Editing a minibinder against a cyanobacterial DUF2726 protein

The binder covers a surface of loops and short helical stretches on a DUF2726 domain-containing protein from Cyanophyceae, where hydrophobic side chains lie among charged and polar ones. All structures and binding outcomes here come from computation, not from experiment.

Target sequence: MLEFLRTCVDESYKIPTQVSLALCEIDSYLDKELRKFFFRSSVDALITDSDYKPCLVVYFQSSYHDSTEAKERDRKKATLLNLARVPLIYSRLKEFGLLHLFSKDEEVVFNLFTGEGRSKAEAIIRKYCKQIEYIGV

Starting binder, 82 residues: MSFEERKEKLRALFEEAQKLKDLRPKLTLAAIIVSKAETLIKEIEKEGGDDEDSKEILKEVKEIREKAKKIEAEVIKELANQ

The two are predicted to dock like this:
Amino acid sequence: MLEFLRTCVDESYKIPTQVSLALCEIDSYLDKELRKFFFRSSVDALITDSDYKPCLVVYFQSSYHDSTEAKERDRKKATLLNLARVPLIYSRLKEFGLLHLFSKDEEVVFNLFTGEGRSKAEAIIRKYCKQIEYIGV
Amino acid sequence: MSFEERKEKLRALFEEAQKLKDLRPKLTLAAIIVSKAETLIKEIEKEGGDDEDSKEILKEVKEIREKAKKIEAEVIKELANQ
């Protein structure tokens, strides 16, 4: 996944991984529990522009994660990213090169073993990265 | 690119991170340094020999990784205290 994301954006973009959620600035009030979670949590990949401004968070999510605790952590992260106005995409790489990309607004599936599928997946990632000024809620 | 060249590029990134004043850019760059250092360490351990040059490069990259991790922790604490 990280190699794929690297191909989606030019070298001016930075892609820190396993990095603190606190990179995404939140101006609004957080209660003590949510604030503690915010500063202790990490994201799988964060794409930033050349000025290190967050553009897109990508989670490398397994579709078979059944734990109620894991779902609650994911929901909290989604809430925090929405407050930070940073778009969030979940990615699930299934068998035979099928990549599922989904957000709050859409779910799309691509076949990464084909050039067309790969190009379409790259286009979606680039769209979110180039639209940071207009992605706000 | 050789292991030595990759190590020197990593050192240059670390020096840049030390100079940054803005907390979030500093945190981003420190995280990138840790990730790149971990990748380089794995490759040196897989392909490197027991020769003194490879051991010295590995030692220096591990030091940079630990210093960058320390920067991450310091910046997170500072952000939490705002």

The binder meets this surface with its second and third helices and its C-terminus. Each design is compared with the parent, the best binder so far.

Design 1. Under Leu29Phe, predicted binding to the target is worse. The binder's Leu29, in helix 2, makes no lasting contact with the target, and the variant cannot be placed reliably. An aromatic ring may be too bulky here, but the contacts do not explain the loss.

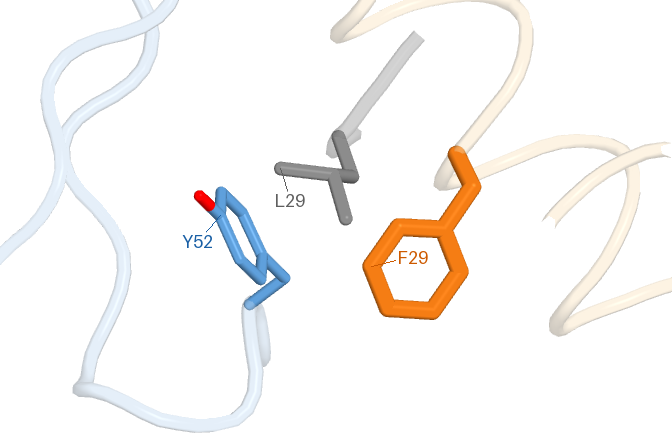
Leu29Phe beside target Tyr52, with the old side chain gray, the new one orange and target residues blue. Throughout, dashed lines are the polar contacts of just the one model drawn; the text follows the consensus of the predictions, so the two can differ.

Design 2. With Arg24Ile, the binder is predicted to underperform the parent. Arg24, in helix 2, hydrogen-bonds to the backbone of target Ala22 and Leu23, lies against Leu23 and Glu25, and forms a salt bridge with Glu25. Isoleucine can supply neither the hydrogen bonds nor the charge, which probably explains why no dependable complex emerges.

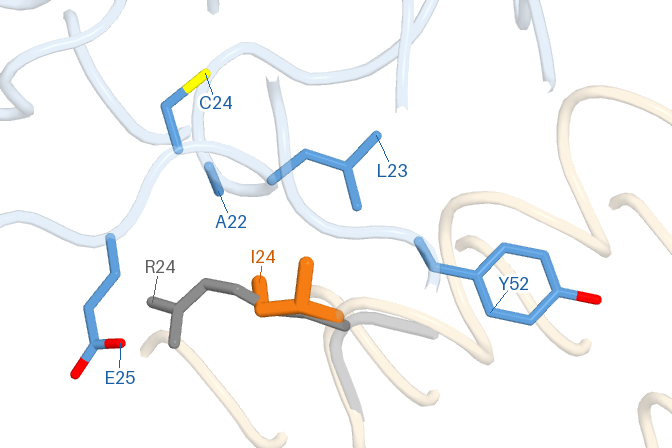
Arg24Ile, overlaid on the parent's pose, near target Ala22, Leu23 and Glu25.

Design 3. The binder with Arg24Pro/Ala31Gln/Lys77Glu falls behind the parent in predicted binding. Its placement is uncertain. Proline removes the arginine's polar contacts and can distort a helix, making it a likely cause. However, binder Ala31, which rests on target Val19, and Lys77, which has no regular partner on the target, change too, so no edit can be judged alone.

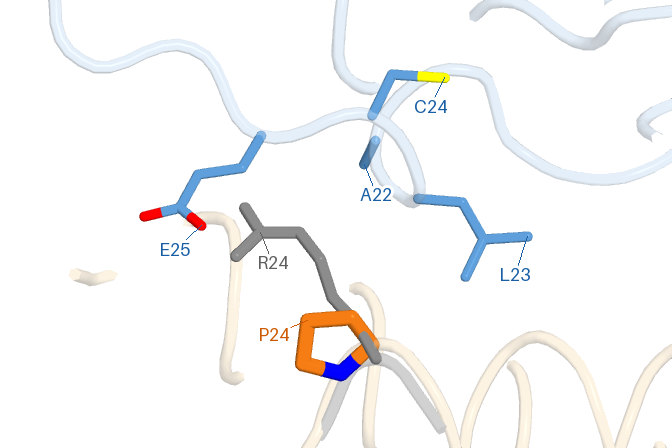
Arg24Pro, overlaid on the parent's pose, near target Ala22, Leu23 and Glu25.

Design 4. When introduced into this binder, Ala80Glu improves predicted binding. Near the end of helix 3, Glu80 keeps alanine's backbone hydrogen bond to target Arg35 and its contact with Phe39, and adds a salt bridge to Arg40. That charge pairing plausibly drives the gain. Helix 2 also shifts, adding contacts with target Ala22 and Tyr52 while Arg24 loses its salt bridge. Glu80 is carried forward.

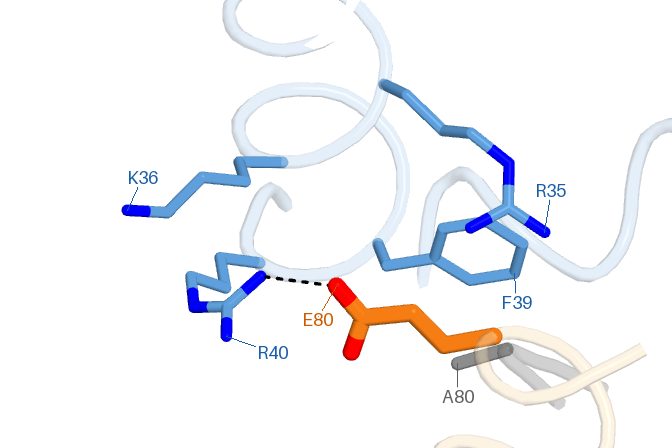
Ala80Glu with target Arg35, Phe39 and Arg40.

Design 5. Under Thr28Leu, computed binding is better. Binder Thr28, in helix 2, sits against target Leu23, Thr48 and Tyr52; leucine keeps these and also reaches Pro16. A larger, nonpolar side chain appears to fill this mostly hydrophobic patch more fully. Arg24 regains its salt bridge, although binder Leu29 and Ile32 lose touch with Tyr52. Leu28 is kept.

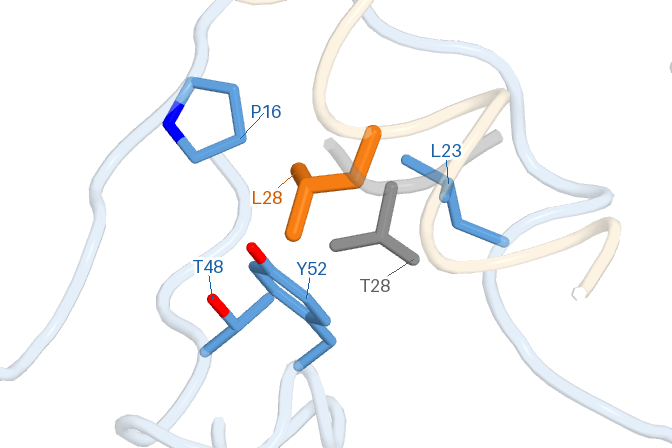
Thr28Leu among target Pro16, Leu23, Thr48 and Tyr52.

Design 6. With Leu27Ala, the binder is predicted to perform about like the parent. Leu27, in helix 2, covers target Ala22 and Leu23, whereas alanine only grazes Leu23. Binder Leu29 and Ile32 return to Tyr52, while Leu28 and Ile76 shed some contacts. These shifts may offset each other, and bulk at position 27 seems dispensable. The parent stays.

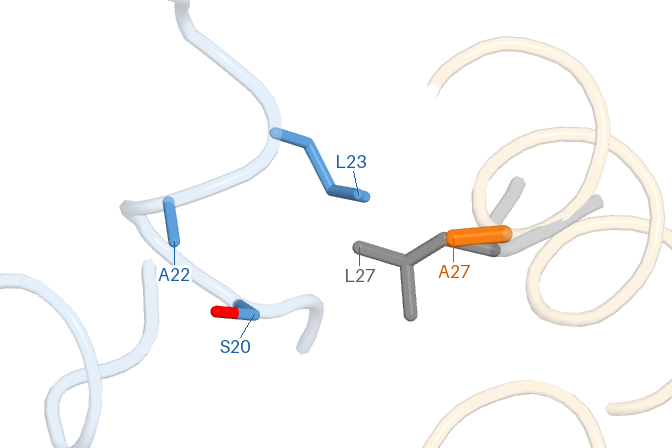
Leu27Ala beside target Ser20, Ala22 and Leu23.

Design 7. The binder with Arg24Met is predicted to bind far more weakly than the parent. Methionine is long and flexible like arginine, but cannot donate a side-chain hydrogen bond to the target's Ala22 backbone or pair with Glu25. The model finds no trustworthy placement, suggesting that length cannot substitute for the polar, charged tip.

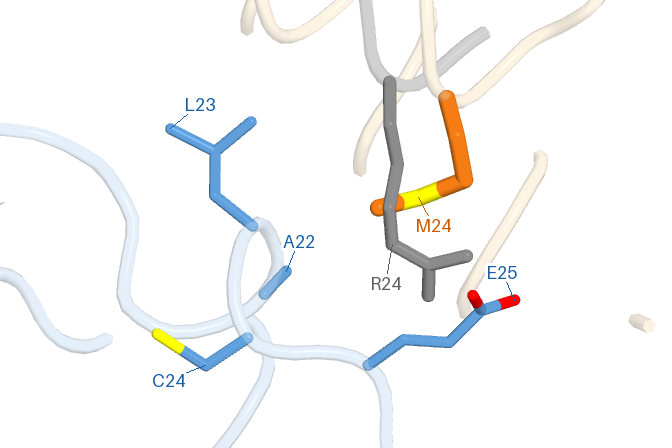
Arg24Met near target Ala22, Leu23 and Glu25.

Design 8. Introducing Arg24Pro/Leu27Phe/Ile32Met severely impairs predicted binding. In the parent, Leu27 lies on target Ala22 and Leu23, and Ile32 on Lys14; the variant's contacts cannot be read with confidence. Losing Arg24 could account for the result, so it says little about phenylalanine or methionine at the other sites.

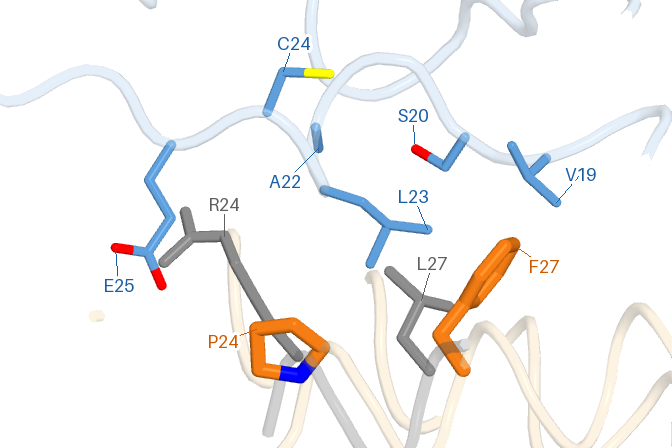
Leu27Phe and Arg24Pro along the target stretch that includes Val19, Ala22, Leu23 and Glu25.

Design 9. Under Arg24Ala/Glu80Asn, modelled binding is much worse. The edits remove the charges that pair with target Glu25 on one side of the interface and Arg40 on the other, and no reliable complex forms. Both may contribute, but their shares cannot be separated.

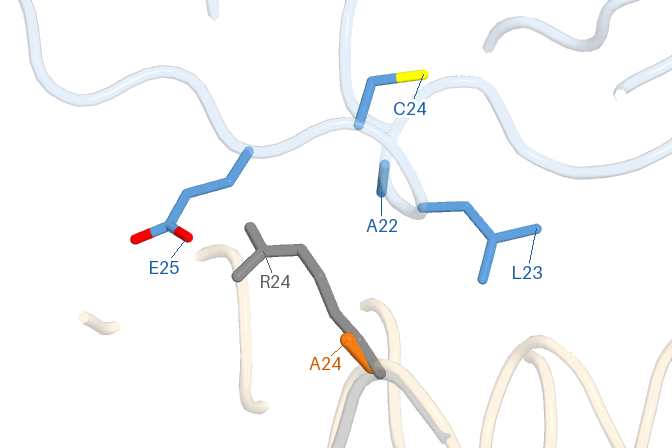
Arg24Ala, overlaid on the parent's pose, near target Ala22, Leu23 and Glu25.

Design 10. With Met1Ser/Ala31Gln, the binder is predicted to outperform the parent. Gln31, in helix 2, keeps alanine's contact with target Val19 and extends to Ser20, hydrogen-bonding to its backbone and side chain. Binder residue 1 has no persistent target contact in either form, so the glutamine is the likelier source, though it is not tested alone. The gain comes despite Arg24 again losing its salt bridge. Both edits go forward.

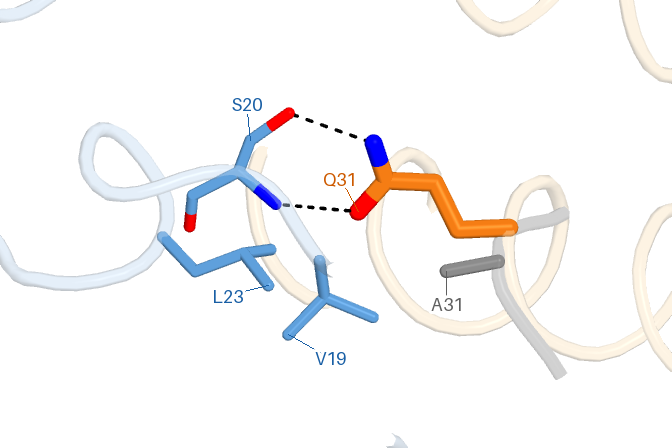
Ala31Gln with target Val19, Ser20 and Leu23.

Design 11. The binder with Leu27Ala/Ser35Thr/Ile76Met is expected to outbind the parent. In helix 3, Ile76 only brushes target Ser20 and Phe39, while the longer methionine settles against both and reaches Leu23. Ala27 still meets Leu23, and Thr35, in helix 2, makes a faint new contact with Thr17. Arg24 recovers its salt bridge as Gln31 gives up its bonds to Ser20. Fuller hydrophobic packing by Met76 is a reasonable explanation, but it is not isolated. All three edits are kept.

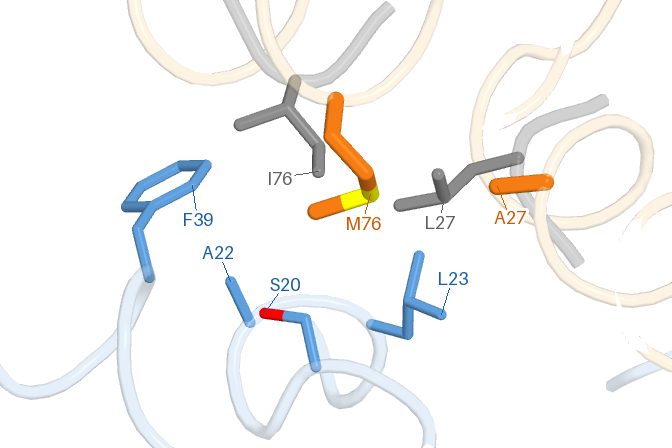
Ile76Met and Leu27Ala with target Ser20, Ala22, Leu23 and Phe39.

Design 12. Introducing Pro25Met/Gln31Thr/Glu80His sharply reduces predicted binding. The parent's Pro25 rests on target Tyr52, Gln31 on Val19, and Glu80 pairs with Arg40. Histidine lacks the negative charge, threonine has less reach, and methionine changes the shape facing Tyr52. Arg24 is still present, yet the placement is unreliable, and any of these edits could be responsible.

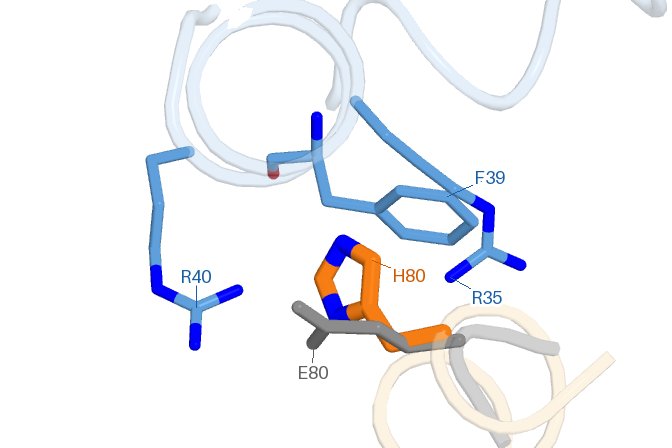
Glu80His, overlaid on the parent's pose, near target Arg35, Phe39 and Arg40.

Design 13. Under Arg24Phe/Glu80Gln, predicted binding is far worse. Phenylalanine offers no hydrogen bond to the target's Ala22 backbone and no charge for Glu25; glutamine preserves glutamate's shape but cannot form a salt bridge with Arg40. The complex is poorly defined, and as in design 9, the two losses cannot be told apart.

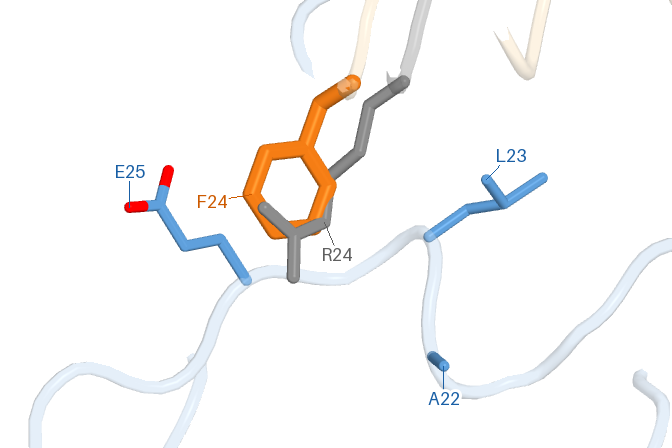
Arg24Phe near target Ala22, Leu23 and Glu25.

Design 14. With Gln18Lys/Leu29Ala/Ile32Thr, the binder surpasses the parent in predicted binding. Binder residue 18, in helix 1, stays clear of the target. Ala29 retains the contact with target Tyr52, while Thr32 only skims Lys14, Pro16 and Tyr52, where isoleucine pressed on the first two. Binder Gln31 moves from Val19 to Pro16, and both it and Thr35 gain hydrogen bonds to the backbone of target Thr17. Smaller side chains may let helix 2 settle against this loop, although no edit is isolated. All three go forward.

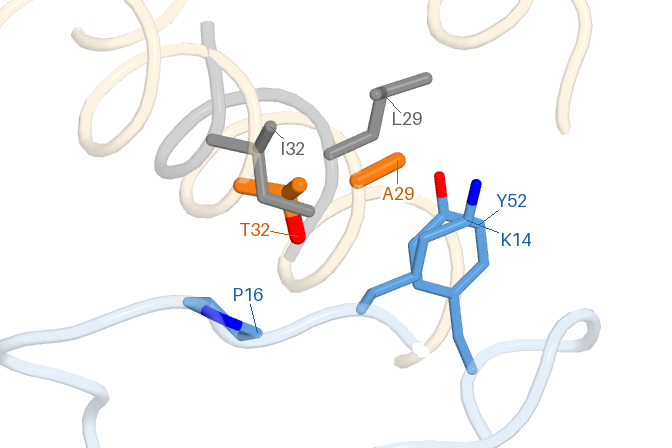
Ile32Thr and Leu29Ala with target Lys14, Pro16 and Tyr52.

Design 15. The binder with Thr35Met is predicted to underperform the parent. Thr35 hydrogen-bonds to both the backbone and side chain of target Thr17. Methionine lies against Pro16 and Thr17 but makes neither bond. Binder Leu28 and Gln31 regain contact with Val19, yet the added packing apparently does not replace what the hydroxyl provides.

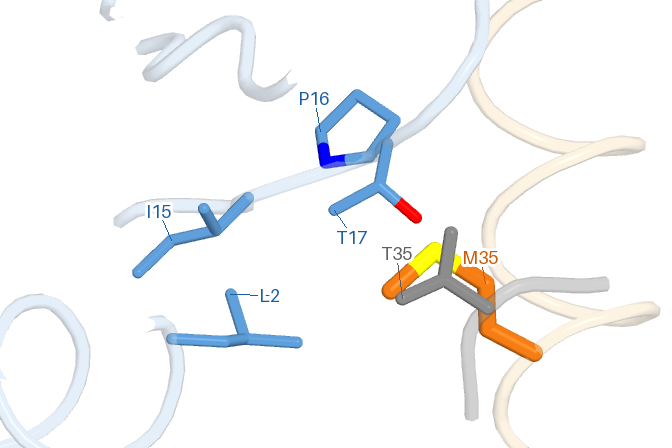
Thr35Met with target Leu2, Ile15, Pro16 and Thr17.

Design 16. Introducing Arg24Thr/Pro25Phe/Thr32Ile greatly impairs predicted binding. Threonine is uncharged and probably too short to reproduce arginine's bonds to target Ala22 and Glu25. Phenylalanine puts a large ring where proline meets Tyr52, and isoleucine restores bulk near Lys14 and Pro16. No credible placement results; the loss of Arg24 is the leading suspect, though the others may contribute.

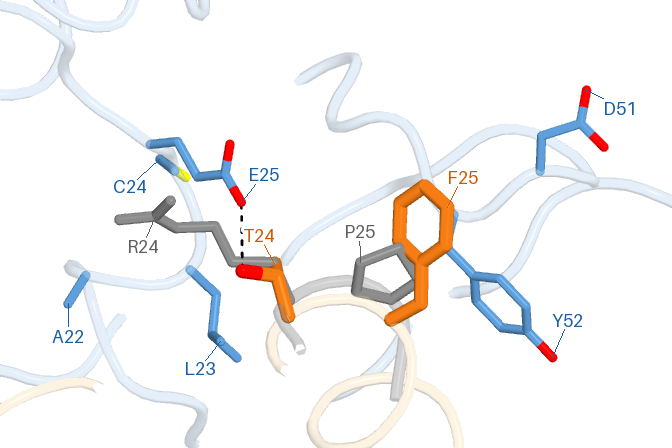
Arg24Thr and Pro25Phe, with target Ala22, Leu23, Glu25, Asp51 and Tyr52.

Design 14 is the best overall, with a confidently modelled interface and far better predicted binding than the starting binder. It carries Met1Ser/Gln18Lys/Leu27Ala/Thr28Leu/Leu29Ala/Ala31Gln/Ile32Thr/Ser35Thr/Ile76Met/Ala80Glu.

Final binder: SSFEERKEKLRALFEEAKKLKDLRPKALAAQTIVTKAETLIKEIEKEGGDDEDSKEILKEVKEIREKAKKIEAEVMKELENQ

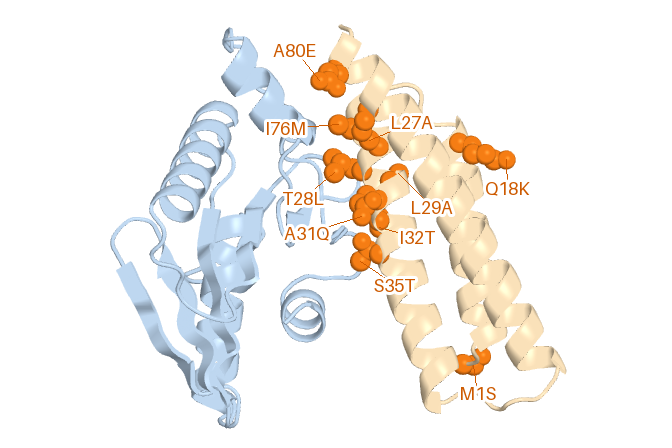
The final complex, with the target pale blue, the binder pale orange and side chains that differ from the start as orange spheres.

For this target, the predictions favor a hydrophobic center flanked by specific polar contacts. Arginine at binder position 24 has the strongest support, hydrogen-bonding to the target's Ala22 backbone and pairing with Glu25. Every replacement tried accompanies weaker predicted binding. Because its salt bridge comes and goes among improving designs, the backbone bond may matter at least as much. At position 80, glutamate is favored for pairing with target Arg40, while the binder backbone at 80 and 82 bonds to Arg35.

In the center, the predictions favor leucine at 28, against target Leu23, Leu46 and Tyr52. Methionine at 76, whose individual benefit is less certain, covers Leu23 and joins binder Leu79 on Phe39. Binder Pro25 rests on Tyr52, and small residues suffice at 27, 29 and 32. Toward target Thr17, the favored side chains can hydrogen-bond: glutamine at 31 and threonine at 35.

The changes to avoid, on these predictions, are replacing Arg24, putting phenylalanine at 29 and trading the hydroxyl at 35 for hydrophobic bulk. Neutralizing Glu80 or replacing Pro25 also looks risky, though those edits appear only alongside others.